Mutating a helical minibinder against a fungal isochorismatase-like protein

The target was an isochorismatase-like domain-containing protein from Ascomycota, possibly just one domain of it.

Target sequence: MCDHICDLQEKFAKAIYEYPKVIQTTQKLLKASQILDWPVFATTQLRAKLGESSAELGLDSPGGVQTKVHADKSAFSMWTPEVQTAFKDLGSEKRECIIVGIESHICVTQTTLDLLREGHRVYIIADAVSSCNAQEIPIALRRLAGEGAVVTSSESFMYECMGDASIPEFKQMSSLVKEYSSKTKESLQALCKF

Its site included helical residues Lys11 to Ala15, Lys49 and Leu50, strand residue Gln45, and loop residues Leu46, Ser74 to Phe76, Glu103, Ile106 and Cys132. The binder was an 81-residue miniprotein that met this surface mainly through its second helix.

Starting binder: LEEELIRALDEIEERAERTIARAMKAVKRRGKRRGGGDPRAERALRRLRQRRSRVYLVMAYAYTLAREFARAVEEHQRRRQ

The predicted pose of the binder on its target:
Amino acid sequence: MCDHICDLQEKFAKAIYEYPKVIQTTQKLLKASQILDWPVFATTQLRAKLGESSAELGLDSPGGVQTKVHADKSAFSMWTPEVQTAFKDLGSEKRECIIVGIESHICVTQTTLDLLREGHRVYIIADAVSSCNAQEIPIALRRLAGEGAVVTSSESFMYECMGDASIPEFKQMSSLVKEYSSKTKESLQALCKF
Amino acid sequence: LEEELIRALDEIEERAERTIARAMKAVKRRGKRRGGGDPRAERALRRLRQRRSRVYLVMAYAYTLAREFARAVEEHQRRRQ
């Protein structure tokens, strides 16, 4: 299982539909990644010109998630040589990849298509992706589901990763779900309009 | 070619930033004259911050496309040789 955080940069925040809710859901999934020990990949678009990833994510900070790579890119897709190299270091098997970030119809879309082409299973977390124009979101998600991606919610995905209540991490994961329950309700209402 | 396109985009970005910064400063001055906390000034600042973020996003895409274009031109020229 691999988490892919696409271009969640603070300078874009005010332009993105419901950006704070994307951040909240991403924070929840980052905590889940620490509990279940899944690798995290992140990108920035032109960091030197357009700034750092949003500090609330705590990426590569003390106590925060340590990314396998926090790559800067000038391409739309996250599937750059730097990310490919870090991904290959995990082994050669096909993986289950979750995608969060912006924009749903551009960088998220192109990353999803690249990962599907590589034979990976791709989950797009509907309450953790967004665009400038909210109308782009359902168009992109419907298209990507038709391309073979799994469009799901963060909570549904987290329970799918656990399988059942017998895993040692179950209490930590269910507590995390409970901690975020009101925020998740709000994020679903805002970002998952079908 | 790429360097020229990037420099041109840098100039456009800098001009857009200066224009927005001047507008924000003017809104802040008007808000102060009304004793601060003016809801109209706060709404205007929020809209200007949103516009600034949109400029950053548009510039991210413009820089990306400029690099793609320069690369395509270089590739075409190599094939003709």

The structures and binding effects described here, however plausible, were computed and not measured. All mutations were in the binder, and each variant was built on and compared with the reference, meaning the best design up to that point.

1. Arg54→Glu was predicted to make binding much weaker. On the second helix, arginine had only grazed the target's Ala15, Cys132 and Asn133, yet with glutamate the binder had no reliable placement. Charge reversal may have mattered, but such light contacts did not explain the size of the loss.

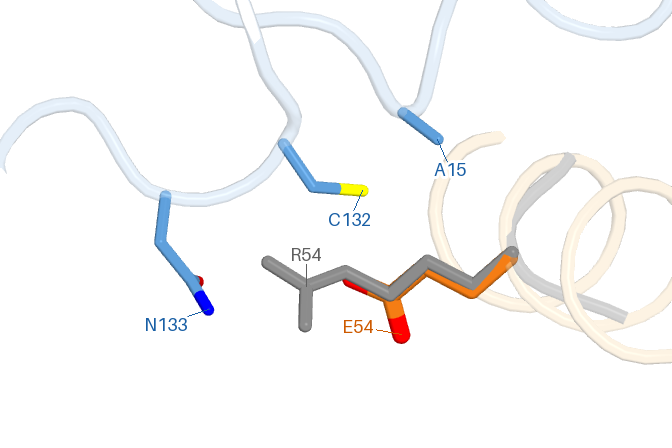
Arg54→Glu, laid onto the earlier design's pose near target Ala15, Cys132 and Asn133, with the old side chain gray, the new one orange and target residues blue. Here and below, any dashes link polar atoms that lie close in one sampled model; the text counts only contacts that most of the models share.

2. With Arg54→Ala and Arg67→Phe, the binder was expected to grip the target far worse. Arg67, further along the same helix, had rested on target Ser74, and no convincing complex emerged. Both mutations removed a positive charge, and this variant alone could not separate their effects.

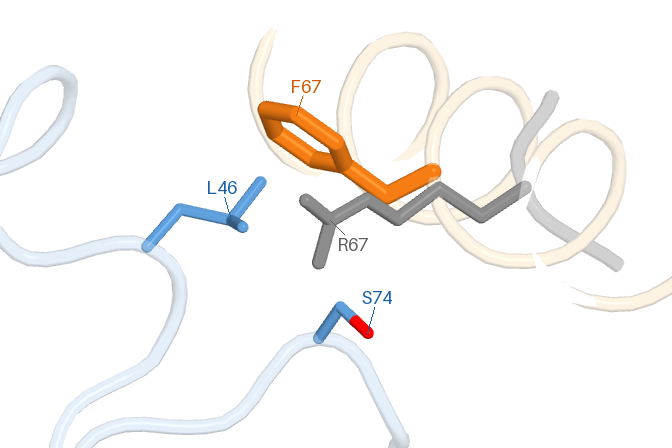
Arg67→Phe beside target Leu46 and Ser74.

3. Asp10→His with Ser53→Asp was computed to reduce affinity sharply, leaving the binding mode uncertain. Asp10, on the first helix, had formed a salt bridge with target Lys49. Ser53 had hydrogen-bonded to the backbone of target Lys11 and Lys14. Losing the bridge or pushing a carboxylate into that snug spot could each have been costly.

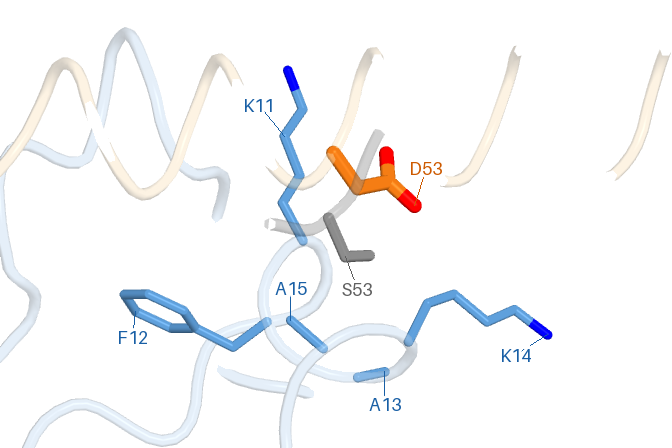
Ser53→Asp beside target Lys11 through Ala15.

4. Arg67→Phe with Glu68→Gln probably bound more tightly than the reference, by prediction. Phenylalanine kept the contact with target Ser74 and added Leu46, a natural partner for a nonpolar ring. Glutamine brushed target Ala75 and Phe76, where glutamate had made no lasting contact, while binder Thr64 lost its hydrogen bond to the Ser74 backbone. Both mutations were carried forward. Since Phe67 was tolerated here, Ala54 became the likelier culprit in variant 2.

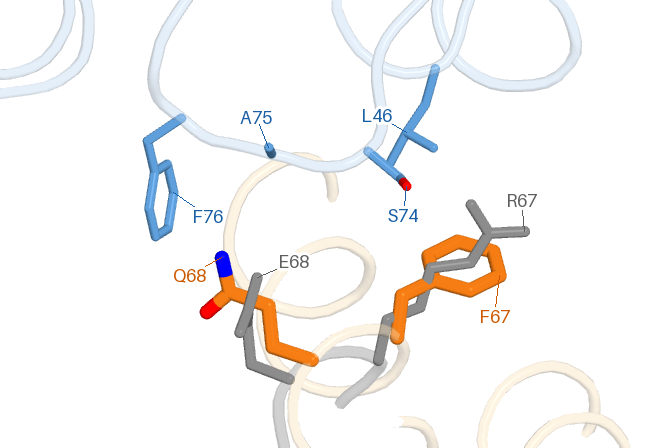
Arg67→Phe and Glu68→Gln near target Leu46, Ser74, Ala75 and Phe76.

5. Tyr61→Arg and Thr64→Tyr rendered the modelled binder less sticky toward the target. Arginine replaced tyrosine's hydrogen bond to target Glu103 with a salt bridge and still touched Phe76, but lost Ile106. Tyr64 lay against target Ser74 to Phe76 without threonine's hydrogen bond to Gln45. Binder Leu57, Ala60 and Leu65 also lost contacts, suggesting that the new charge pair could not offset a poorer fit.

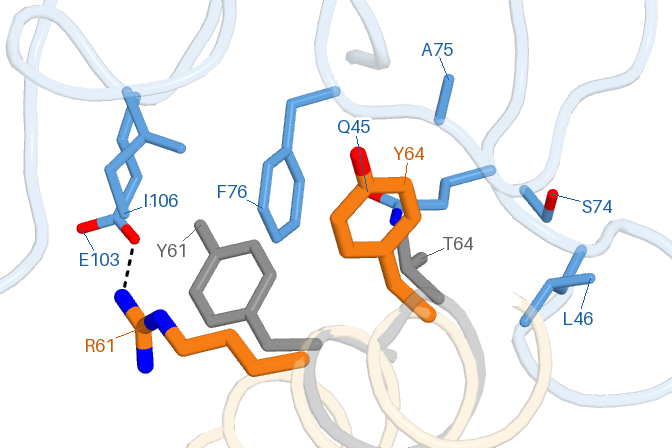
Thr64→Tyr and Tyr61→Arg near target Gln45, Ser74, Phe76, Glu103 and Ile106.

6. Ala60→Met made predicted binding weaker. Alanine had nestled against target Phe12 and Leu50, and methionine kept both while also reaching Gln45. However, binder Arg54 lost touch with target Ala15, as did Leu57 with Glu103. The longer side chain may have propped the helix away from the surface.

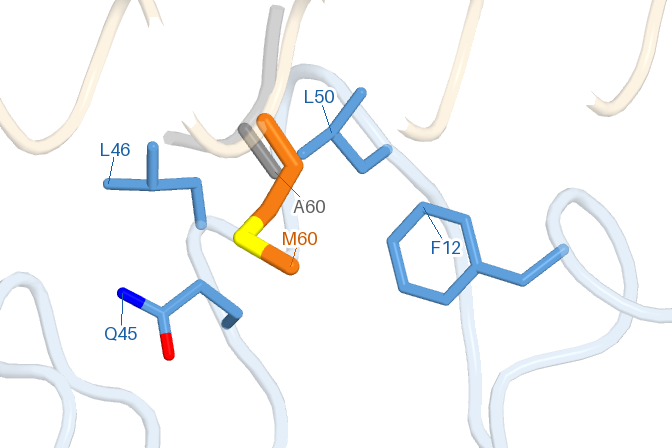
Ala60→Met among target Phe12, Gln45, Leu46 and Leu50.

7. With Asp10→Trp and Arg54→His, the computed grip was far worse, and the binder found no dependable position. Tryptophan could not replace the salt bridge to target Lys49. Histidine was shorter than the arginine that had lain against target Ala15 and Cys132, and would usually be uncharged. Either change could have been responsible.

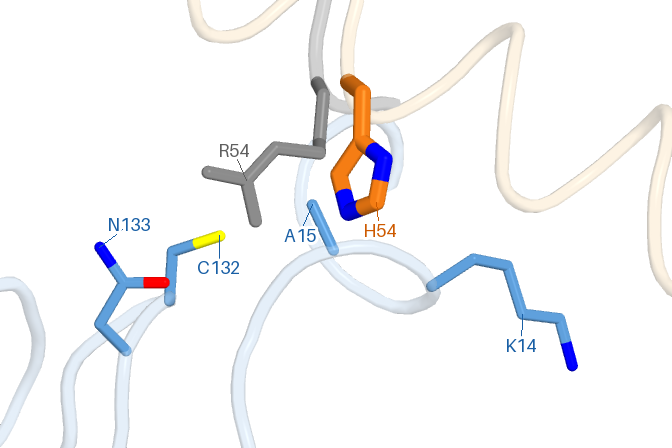
Arg54→His near target Lys14, Ala15, Cys132 and Asn133.

8. Arg54→Lys with Thr64→Ser was predicted to enhance affinity. Lysine kept the positive charge and the contact with target Cys132, though not Ala15. Serine retained the hydrogen bond to target Gln45 and the packing against Ser74 and Phe76, giving up Ala75. Elsewhere, binder Ser53 gained hydrogen bonds to the backbone of target Phe12 and Ala15, and Gln68 to that of Ser74, although some neighbouring packing was lost. The helix perhaps settled more comfortably, and both mutations joined the reference.

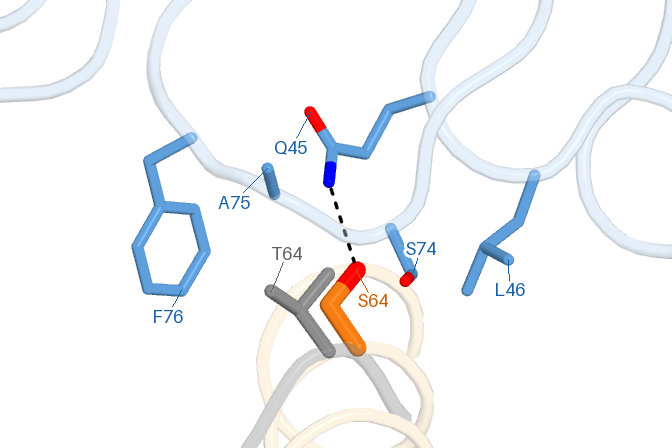
Thr64→Ser near target Gln45, Leu46, Ser74, Ala75 and Phe76.

9. Ser53→Ala was probably indistinguishable from the reference in predicted binding. Alanine gave up the hydrogen bonds to the backbone of target Lys11, Phe12, Lys14 and Ala15, but still lay against Lys14 and Ala15, and binder Arg49 came to rest on Lys14. Small size seemed to matter more here than the hydroxyl. Serine stayed.

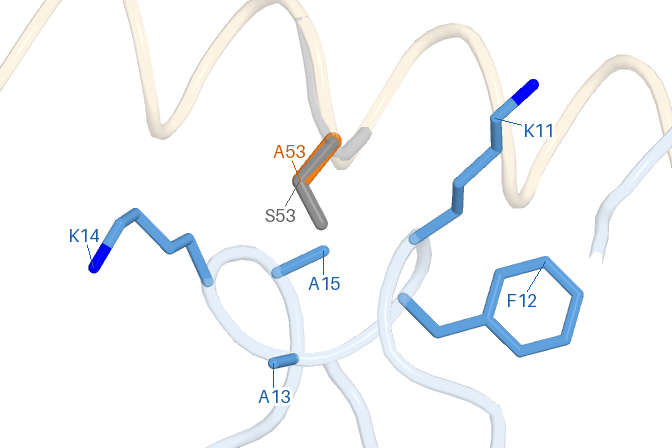
Ser53→Ala beside target Lys11 through Ala15.

10. Ser64→Ile and His76→Arg left the binder far less sticky in the prediction, with no credible docked arrangement. Binder His76, late in the second helix, had made no persistent target contact. Suspicion therefore fell on isoleucine, which added branched bulk by target Ser74 and Phe76 and could not hydrogen-bond to Gln45.

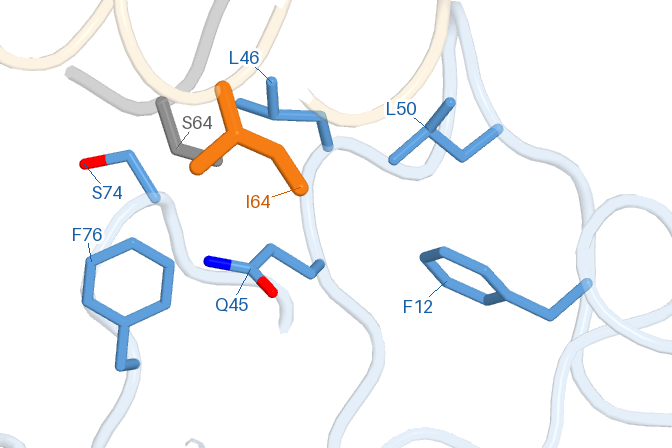
Ser64→Ile near target Gln45, Leu46, Ser74 and Phe76.

11. Arg49→Lys with Tyr61→Trp was expected to make binding much weaker. The binder's new Lys49 leaned on target Lys14, which arginine had only skimmed. Tryptophan preserved tyrosine's contacts, including a hydrogen bond to target Glu103, and added Gln45 and Cys107, while binder Leu57 reached Cys132. This apparently richer interface did not account for the decline.

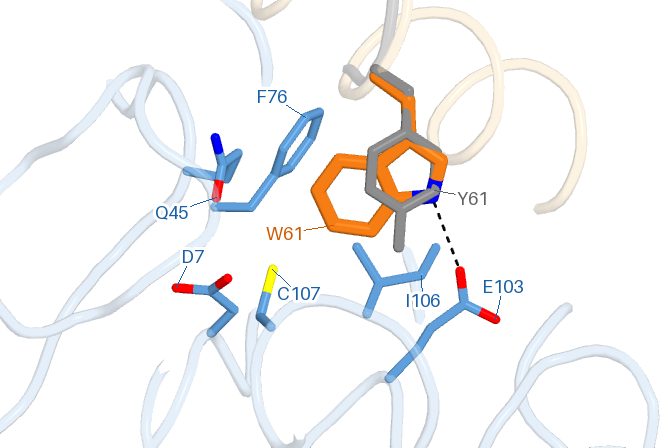
Tyr61→Trp among target Gln45, Phe76, Glu103, Ile106 and Cys107.

12. With Lys25→Arg, the modelled binder gripped the target about the same. Neither side chain at this first-helix position made steady contact with the target, and the charge was conserved. The mutation was not kept.

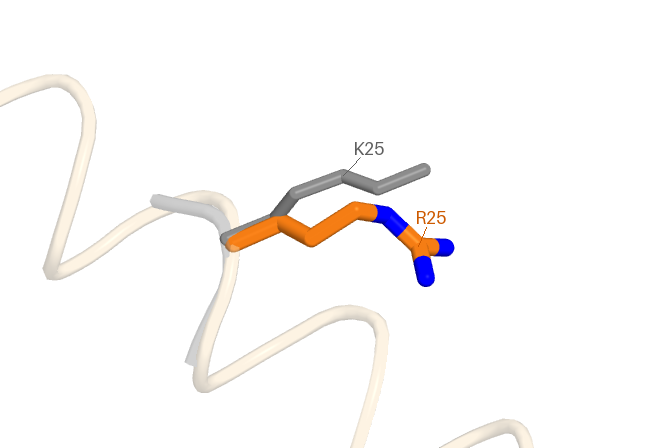
Lys25→Arg, with no target residue close enough to be drawn.

13. Ile6→Tyr with Ser53→Tyr was computed to be strongly affinity-reducing, and the complex could not be placed with confidence. Ile6, on the first helix, had merely grazed target Lys49, whereas Ser53 had sat right against the backbone around target Lys14 and Ala15. A ring probably had no room at position 53, though Tyr6 could have contributed.

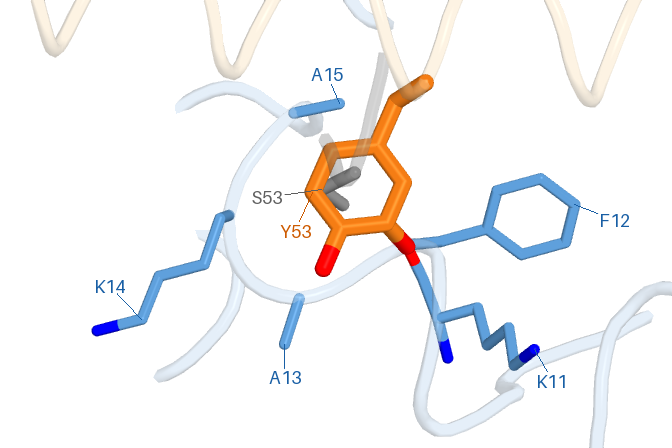
Ser53→Tyr beside target Lys11 through Ala15.

14. Arg49→Lys with Tyr56→Arg was likely far looser than the reference, the prediction yielding no well-defined complex. The first mutation conserved the charge at a marginal contact with target Lys14. The second removed a ring that had covered target Lys11, Phe12 and Leu50, making it the more drastic chemical change.

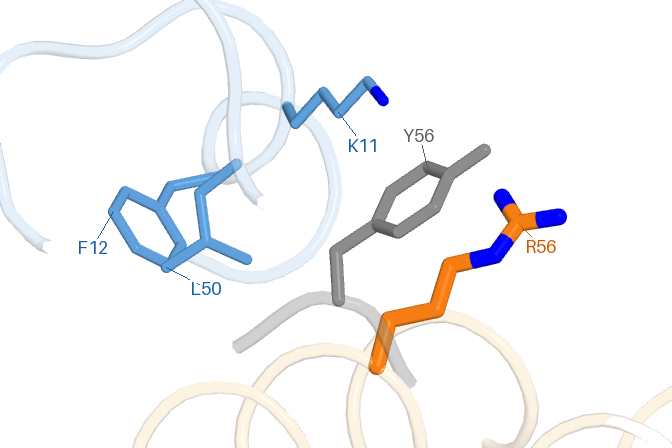
Tyr56→Arg near target Lys11, Phe12 and Leu50.

15. Tyr56→Arg alone rendered the binder far less sticky in the model, again without a trustworthy placement. This mutation was thus sufficient for a loss like that of variant 14. Arginine presumably covered target Phe12 and Leu50 poorly while bringing positive charge close to Lys11.

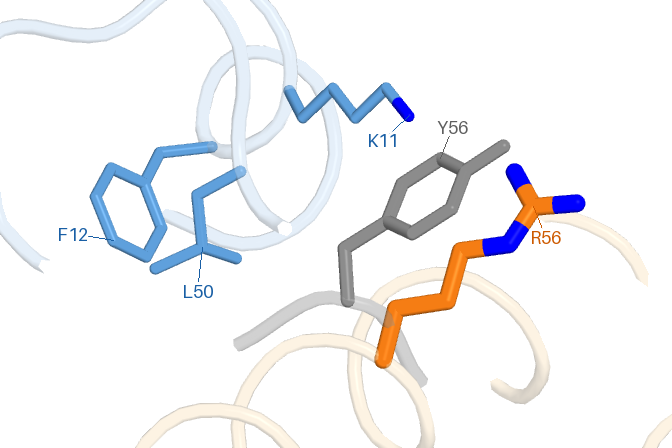
Tyr56→Arg as a single mutation, near target Lys11, Phe12 and Leu50.

16. Ala60→Val with Tyr63→Met made predicted binding much weaker and left the binder's position unresolved. Valine added bulk against target Phe12 and Leu50, where methionine had already fared poorly, and its branched shape is less suited to a helix. Met63 removed a ring that had lain across target Leu46 and Lys49. The blame could not be divided.

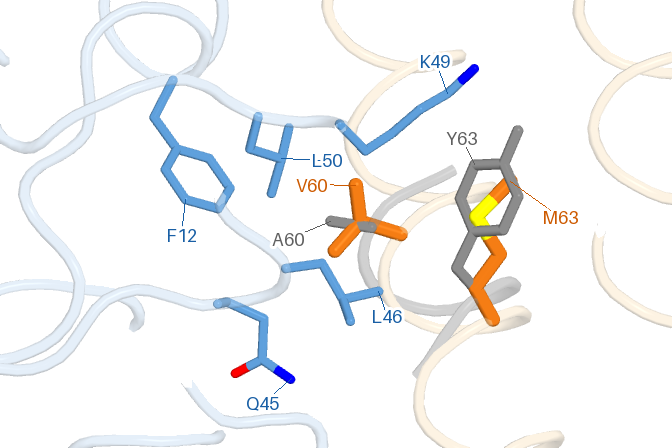
Ala60→Val and Tyr63→Met near target Phe12, Gln45, Leu46, Lys49 and Leu50.

17. With Phe67→Ile, the binder was predicted to grip the target better. Isoleucine touched target Leu46 and Ser74 just as phenylalanine had, so the contacts alone did not explain the gain. A compact aliphatic group may have fitted beside the leucine more neatly than a flat ring. The mutation was kept.

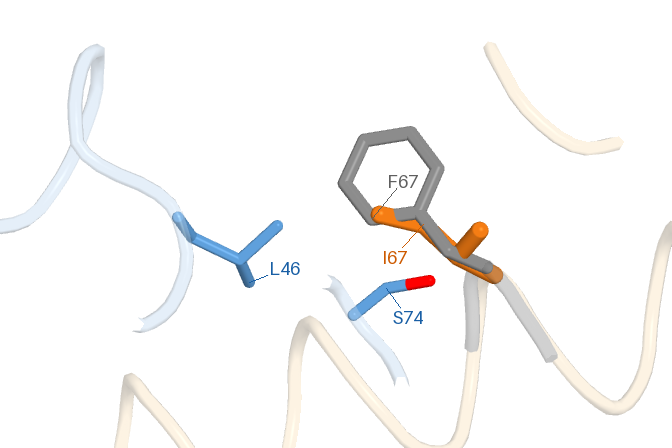
Phe67→Ile beside target Leu46 and Ser74.

Variant 17 was the best design overall, with a confidently modelled interface and far better predicted binding than the start. Its net mutations were Arg54→Lys, Thr64→Ser, Arg67→Ile and Glu68→Gln.

Final binder: LEEELIRALDEIEERAERTIARAMKAVKRRGKRRGGGDPRAERALRRLRQRRSKVYLVMAYAYSLAIQFARAVEEHQRRRQ

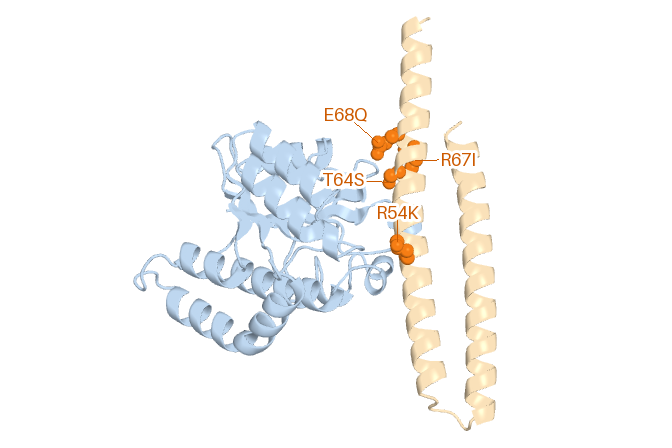
The whole final complex, with the target pale blue, the binder pale orange and the side chains that differ from the start as orange spheres.

Against this target, the predictions favored a helix alternating small side chains with larger packing ones. Binder Tyr56, Leu57 and Ala60 covered target Phe12, Tyr61 and Leu65 met Phe76, and Tyr63 and Ile67 met Leu46. The best-supported choices, from single mutations, were tyrosine over arginine at 56, alanine over methionine at 60, isoleucine over phenylalanine at 67, and either serine or alanine at 53.

Paired mutations suggested more tentative preferences: lysine or arginine at 54, tyrosine at 61 to reach target Glu103 and Ile106, a small hydroxyl side chain at 64 for Gln45, glutamine at 68 for the Ser74 backbone, and aspartate at 10 for Lys49. The predictions argued against extra bulk at 53, 60 or 64, losing the positive charge at 54, and assuming that added contacts meant tighter binding.